Scientist: The target is a DUF59 domain-containing protein. Where on it does our nanobody sit?

Colleague: On a surface of loops and neighbouring helices that mixes charged and hydrophobic side chains.

Scientist: The target sequence is: MAHSEAASTAEQCRTALEDVTDPELPISIVDLGLIYEVTHDDGHVDVDMTLTAMGCPAAQLMVEEVEERLLELSDVESVDVDIVWDPVWTKDKMTEAGKQQLQSLGISV

The starting nanobody is: QVQLQESGGGLVQPGGSLRLSCAASGSTISNYPVGWYRQDPGKGRELVALISSVGITVYAGSVKGRFTISRDNAKNTVYLEMSSLKPEDTAVYYCNAIRFESIEDRESFWGQGTQVTVSS

Backbone model:
Amino acid sequence: MAHSEAASTAEQCRTALEDVTDPELPISIVDLGLIYEVTHDDGHVDVDMTLTAMGCPAAQLMVEEVEERLLELSDVESVDVDIVWDPVWTKDKMTEAGKQQLQSLGISV
Amino acid sequence: QVQLQESGGGLVQPGGSLRLSCAASGSTISNYPVGWYRQDPGKGRELVALISSVGITVYAGSVKGRFTISRDNAKNTVYLEMSSLKPEDTAVYYCNAIRFESIEDRESFWGQGTQVTVSS
């Protein structure tokens, strides 16, 4: 019989970020492969995320949505989101679900 | 070719309200994300609000709770309801629609802009 502990705060954060969508594409930033790393230490969450292209005008809005969503979690007291460019994002970073959602919208992958 | 025309700007006192309209012609924009941007002279355009093709909205922090973006696909039009207006909301407001052929191949369409002036 396998036992299951409550998901770590970092795992809860990753799951919560599935609720955050790209403002131009109606799919999750997790399914787009934009979230590279999430760590938690003593109430502070660090997120490394990327963008599909440099100069995205919605980048700051996405950062704000990530911060707001994670601050809703009870074990999260503060959030720091870093935009990182290494590795460079490619469409191979997307989940299969994200690719299927784009295809259902008529957007080739 | 999609053409966008903004309207509804004007002069309003602080605390007032305006409704901006972005009417599209040439093709439907029902499947396109649409955003409102604003620009002061000599500055770049700032994204204010965006609505996806399925109605998901995001807002700049400076306008949350005061502005509402919506779409009426039957009229091929997107709106920005602005309330509790402040002098710092003074800008030219532009509508932008984006067409995706693929995730890497996108085309932007811009309107001509409408002036909003908030002054006592």

Colleague: Numbering runs sequentially along each chain, without an antibody scheme. All structures and outcomes here are computed predictions, untested by experiment. Each mutant is compared with the parent, the best design so far.

Scientist: What does Tyr59Leu do in the nanobody's CDR2?

Colleague: It ranks about the same, so Tyr59 stays. Either side chain only grazes target Leu61, which suggests the aromatic ring adds little there.

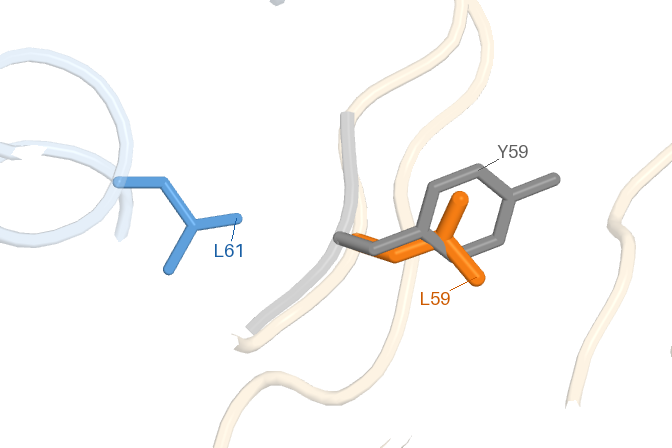
Tyr59Leu is shown beside target Leu61, with the old side chain gray, the new one orange and the target blue. Dashes in these pictures mark polar contacts in a single prediction; the discussion ignores those that don't recur across predictions.

Scientist: And Ser52Lys, in the same loop?

Colleague: Predicted binding is stronger, and this becomes the parent. Serine hardly reaches target Pro23 and Pro26. Lysine lies along the target loop from Pro23 to Pro26, hydrogen bonding to Thr21 and the backbone of Asp22 and Leu25. Its length probably brings its amino group to oxygens that serine cannot reach. Elsewhere, binder Glu104 gains contact with target Lys91, including a hydrogen bond to its backbone.

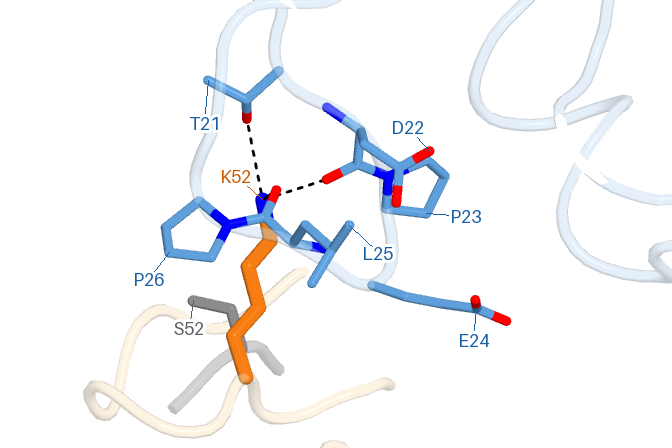
Ser52Lys is shown with target Thr21 through Pro26.

Scientist: How about Leu50Tyr/Arg106Lys, in CDR2 and CDR3?

Colleague: That ranks far worse. Tyrosine keeps leucine's contact with target Glu24 and adds Pro23, while lysine preserves arginine's salt bridge to Glu24. Binder Lys52 loses its contact with that glutamate, but these small changes hardly explain so large a drop.

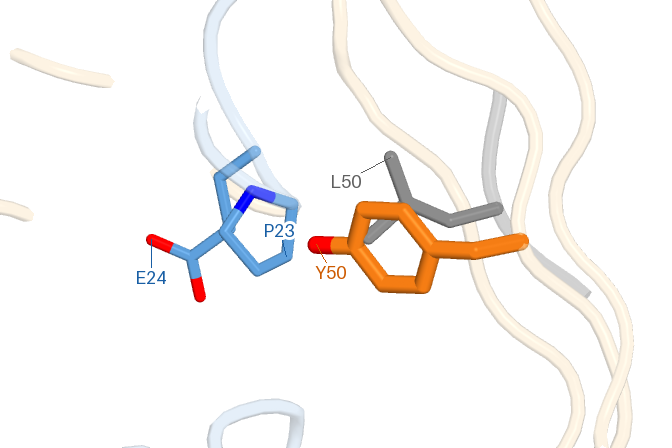
Leu50Tyr is shown with target Pro23 and Glu24.

Scientist: What happens with Ser53Glu/Phe100Trp?

Colleague: Predicted binding is much weaker. In CDR2, Ser53 brushes target Leu105, whereas glutamate finds no steady partner. In CDR3, tryptophan retains phenylalanine's contacts with target Leu25 and Ile107 and adds Glu24. Binder Leu50 and Lys52 lose some contact with that target loop, although framework Lys64 gains a salt bridge to target Glu68. The larger ring may crowd the loop, but either mutation could be responsible.

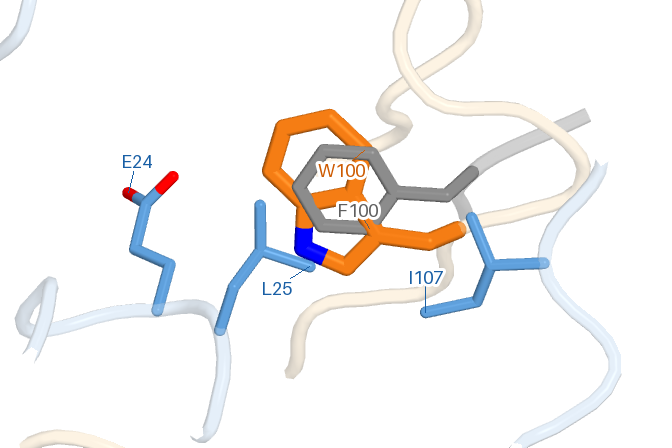
Phe100Trp is shown with target Glu24, Leu25 and Ile107.

Scientist: And Phe100Met/Ser102Thr, both in CDR3?

Colleague: It ranks far worse. In the parent, Phe100 rests against target Leu25 and Ile107, and Ser102 against target Ser108. The mutant cannot be placed reliably on the target, so it has no contacts to interpret.

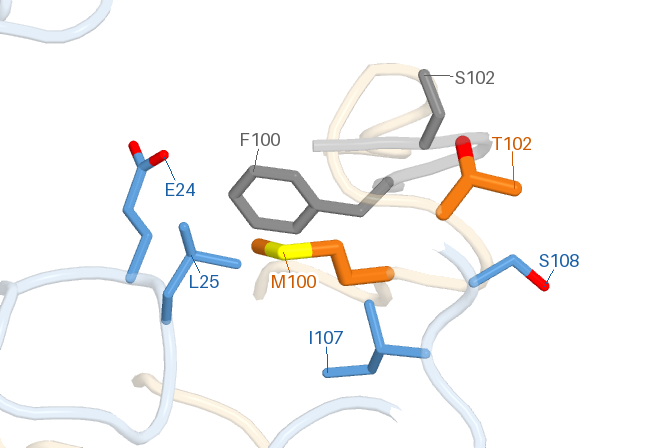
Phe100Met/Ser102Thr is shown with target Glu24, Leu25, Ile107 and Ser108.

Scientist: What about Glu104Asp/Glu107Leu, further along CDR3?

Colleague: This is expected to be a stronger binder, and both mutations join Lys52 in the parent. Where Glu104 hydrogen bonds to the backbone of target Lys91, the shorter aspartate forms a salt bridge with its side chain. Binder position 107 has no stable target contact before or after. Meanwhile, Lys52 shifts a backbone hydrogen bond from target Asp22 to Thr21 and gains a salt bridge to target Glu65, which binder Val58 now touches too. Better charge pairing may explain the gain, though neither mutation can be credited alone.

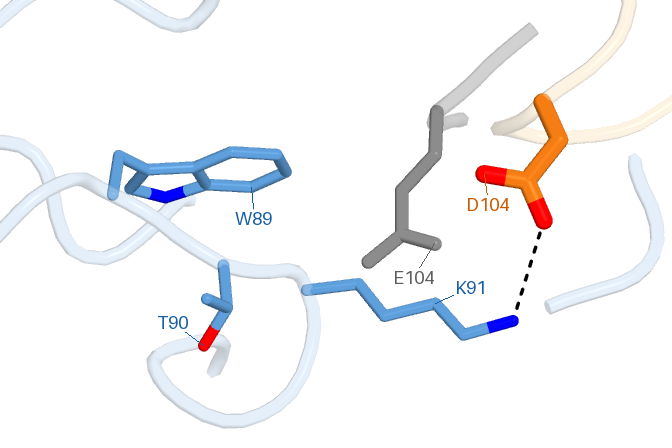
Glu104Asp is shown with target Trp89, Thr90 and Lys91.

Scientist: How does Leu50Tyr fare by itself?

Colleague: It ranks worse than the new parent. Tyrosine touches target Pro23, as leucine does, and adds a hydrogen bond to its backbone, but binder Val58 loses contact with target Glu65. Accommodating the ring may cost more than the bond returns.

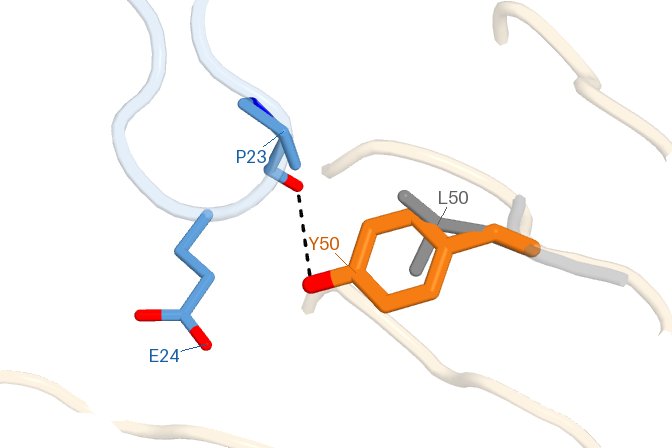
Leu50Tyr is shown beside target Pro23 and Glu24.

Scientist: And Pro33Leu/Phe100Leu?

Colleague: Predicted binding is far weaker. The parent's Pro33, in CDR1, and Phe100 both lie against target Glu24, with Phe100 also covering target Leu25 and Ile107. No trustworthy arrangement emerges for the mutant. Losing either the rigid proline or the flat aromatic ring might be the cause.

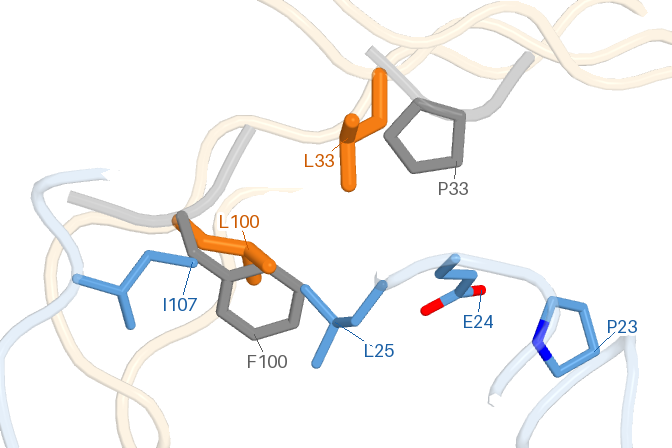
Pro33Leu/Phe100Leu is shown with target Pro23, Glu24, Leu25 and Ile107.

Scientist: What does Ile103Phe do in CDR3?

Colleague: The ranking is essentially unchanged, so isoleucine stays. Both residues touch target Leu25 and Lys91 and make a backbone hydrogen bond with Ser108. Phenylalanine trades target Val109 for Leu32, Trp89 and Met94, while binder Ser102 loses contact with target Ser108. This largely hydrophobic pocket seems to accept the ring without rewarding it.

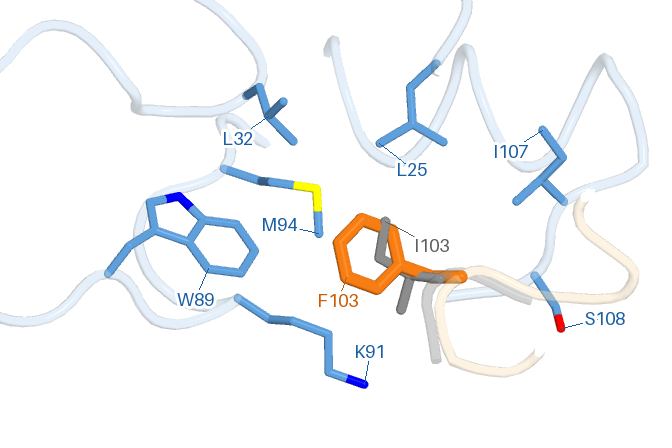
Ile103Phe is shown with target Leu25, Leu32, Trp89, Lys91 and Met94.

Scientist: How about Lys52Phe/Tyr59Asn?

Colleague: That is expected to be a much weaker binder. Phenylalanine lies against target Thr21, Asp22 and Pro23, but cannot supply lysine's hydrogen bonds to Thr21 or its salt bridge to Glu65. Binder position 59 stays at the fringe, near target Leu61. The lost polar contacts are a plausible cause, though Asn59 may contribute.

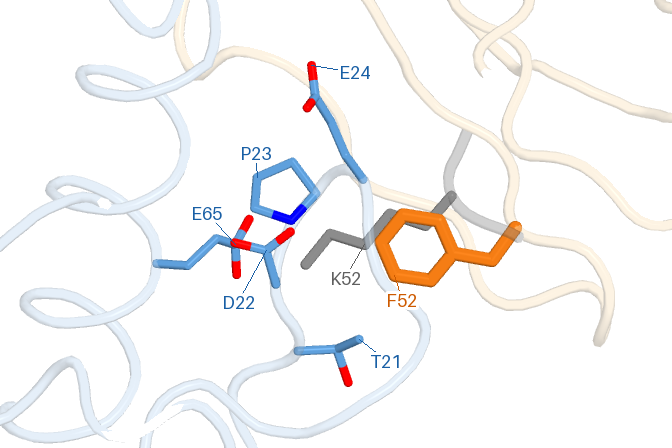
Lys52Phe is shown with target Thr21 through Glu24, and Glu65.

Scientist: And Ile103Trp?

Colleague: It ranks worse. Tryptophan keeps the backbone bond to target Ser108 and contacts with Lys91 and Val109, and reaches Trp89 and Met94, but it gives up Leu25. Since isoleucine and phenylalanine both touch that leucine, tryptophan may be too large to settle as they do.

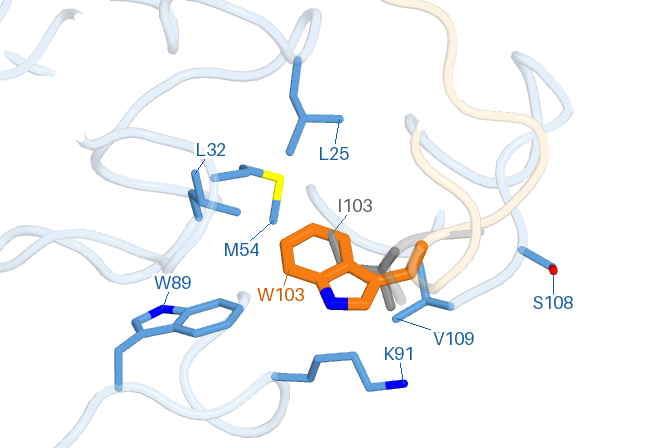
Ile103Trp is shown with target Leu25, Trp89, Lys91, Ser108 and Val109.

Scientist: What happens with Val54Leu/Ser102His?

Colleague: Predicted binding is weaker. In CDR2, leucine keeps valine's contact with target Pro26 and adds Leu105; histidine keeps serine's with target Ser108 and adds Val109. However, binder Lys52 swaps its backbone bond from target Thr21 to Asp22, and both it and Val58 lose target Glu65. The added bulk may shift the nanobody away from that salt bridge.

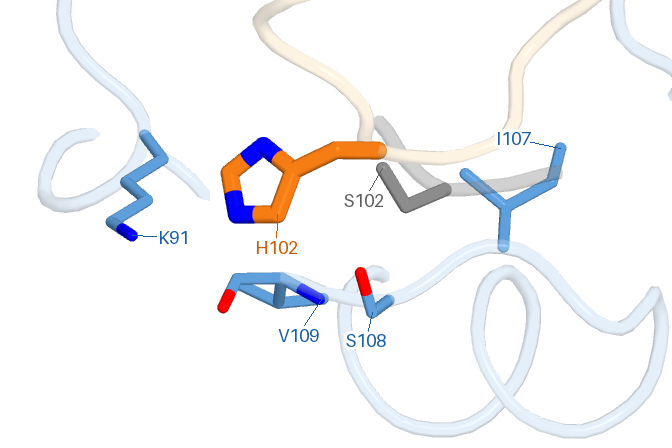
Ser102His is shown with target Lys91, Ile107, Ser108 and Val109.

Scientist: And Val54Ile?

Colleague: It ranks about level with the parent, which stays. Isoleucine touches target Thr21 instead of Pro26, apparently an even exchange.

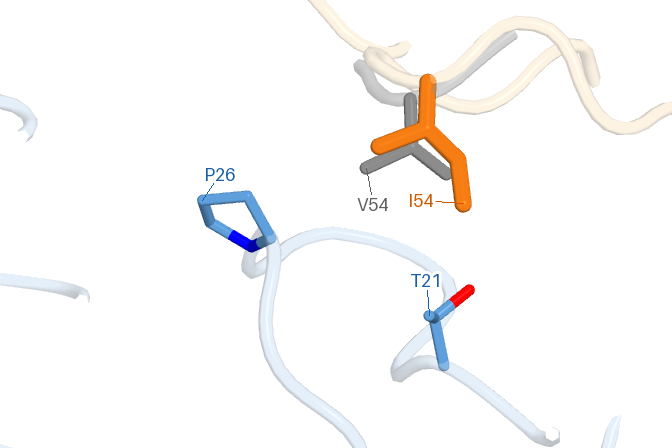
Val54Ile is shown with target Thr21 and Pro26.

Scientist: What about Val54Leu alone?

Colleague: Predicted binding is about the same, so valine remains. Both side chains rest on target Pro26. This suggests that the drop with Val54Leu/Ser102His comes from histidine, alone or in combination with leucine.

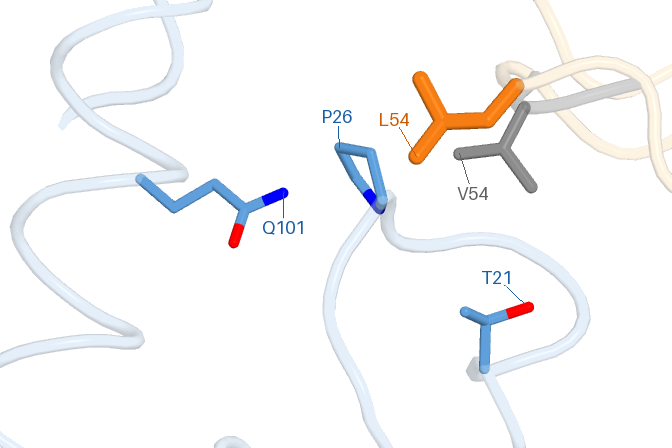
Val54Leu is shown with target Thr21, Pro26 and Gln101.

Scientist: How does Ile56Met/Ser102Thr fare?

Colleague: The mutant ranks worse. In CDR2, methionine only skims target Thr21 and Glu65, just like isoleucine. Threonine preserves serine's contact with target Ser108, to which binder Glu101 gains a backbone hydrogen bond. The contacts do not account for the decline.

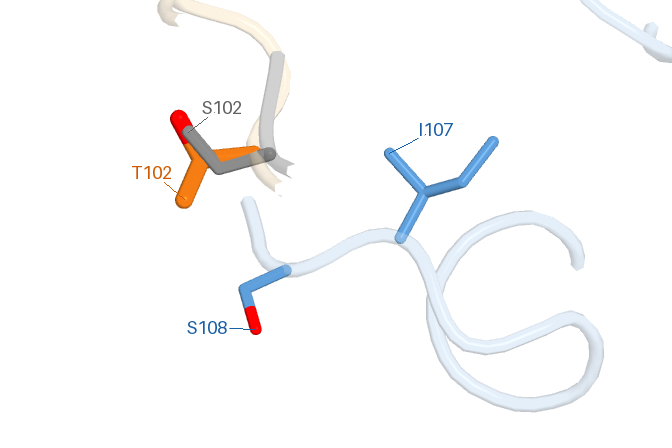
Ser102Thr is shown with target Ile107 and Ser108.

Scientist: And Lys52Ser/Asp104Glu, restoring two starting residues?

Colleague: It is expected to be a weaker binder. Serine still touches target Pro23 but loses the bonds to Thr21 and Glu65, and glutamate makes only glancing contact with target Lys91 in place of a salt bridge. Leu107 is still present, so it seems insufficient alone to sustain the parent's advantage.

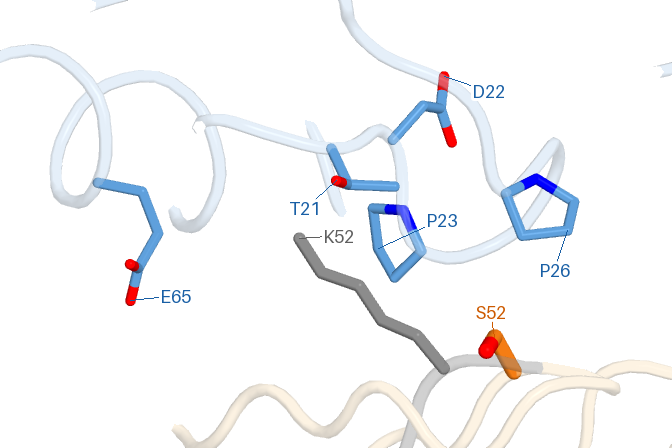
Lys52Ser is shown with target Thr21, Asp22, Pro23, Pro26 and Glu65.

Scientist: What does Lys52Arg/Tyr59Ser do?

Colleague: It ranks far worse. Arginine lies along target Pro23 to Pro26 and hydrogen bonds to Thr21 and the backbone of Asp22 and Leu25, but lacks lysine's salt bridge to Glu65. Serine, like tyrosine, only brushes target Leu61. Binder Ile103 also loses target Leu25 and Val109, suggesting a wider shift that either mutation could cause.

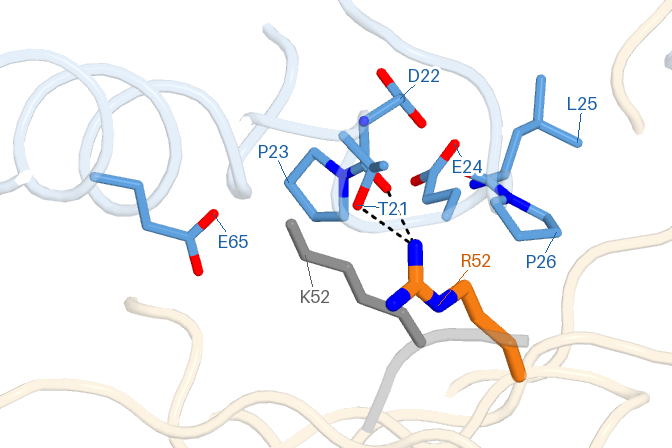
Lys52Arg is shown with target Thr21 through Pro26, and Glu65.

Scientist: Which design is best overall?

Colleague: The one carrying Ser52Lys/Glu104Asp/Glu107Leu. It ranks far better than the start, with moderate confidence in its predicted interface. Its sequence is: QVQLQESGGGLVQPGGSLRLSCAASGSTISNYPVGWYRQDPGKGRELVALIKSVGITVYAGSVKGRFTISRDNAKNTVYLEMSSLKPEDTAVYYCNAIRFESIDDRLSFWGQGTQVTVSS

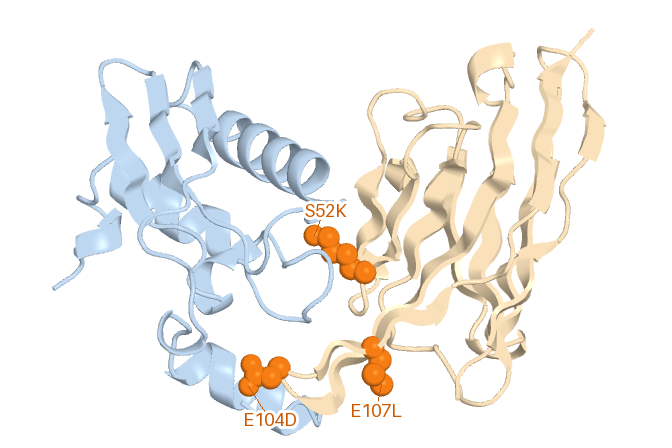
The whole final complex shows the target in pale blue and the binder in pale orange, with side chains that differ from the start as orange spheres.

Scientist: So what does this target want from a binder?

Colleague: The predictions favor complementary charges around a snug hydrophobic centre. Binder Lys52 engages target Thr21 and Glu65, while binder Asp104, Arg106 and Lys64 pair with target Lys91, Glu24 and Glu68, respectively. At the centre, binder Phe100 covers target Leu25 and Ile107, and isoleucine or phenylalanine at binder position 103 fills the neighbouring pocket, its backbone bonded to target Ser108. Binder Pro33, Leu50 and Ile98 support the target's Pro23 and Glu24, and binder Tyr37, Leu47 and Val58 meet the target stretch from Pro57 to Glu65.

In the binder, valine, leucine and isoleucine are about equally favored at 54, as are tyrosine and leucine at 59, while a small serine looks safest at 102. The predictions disfavor tyrosine at 50 and tryptophan at 103. Every replacement of Phe100 or Lys52 also ranks worse, though always alongside another mutation. Overall, they favor preserving the charge pairs over adding bulk for extra contact.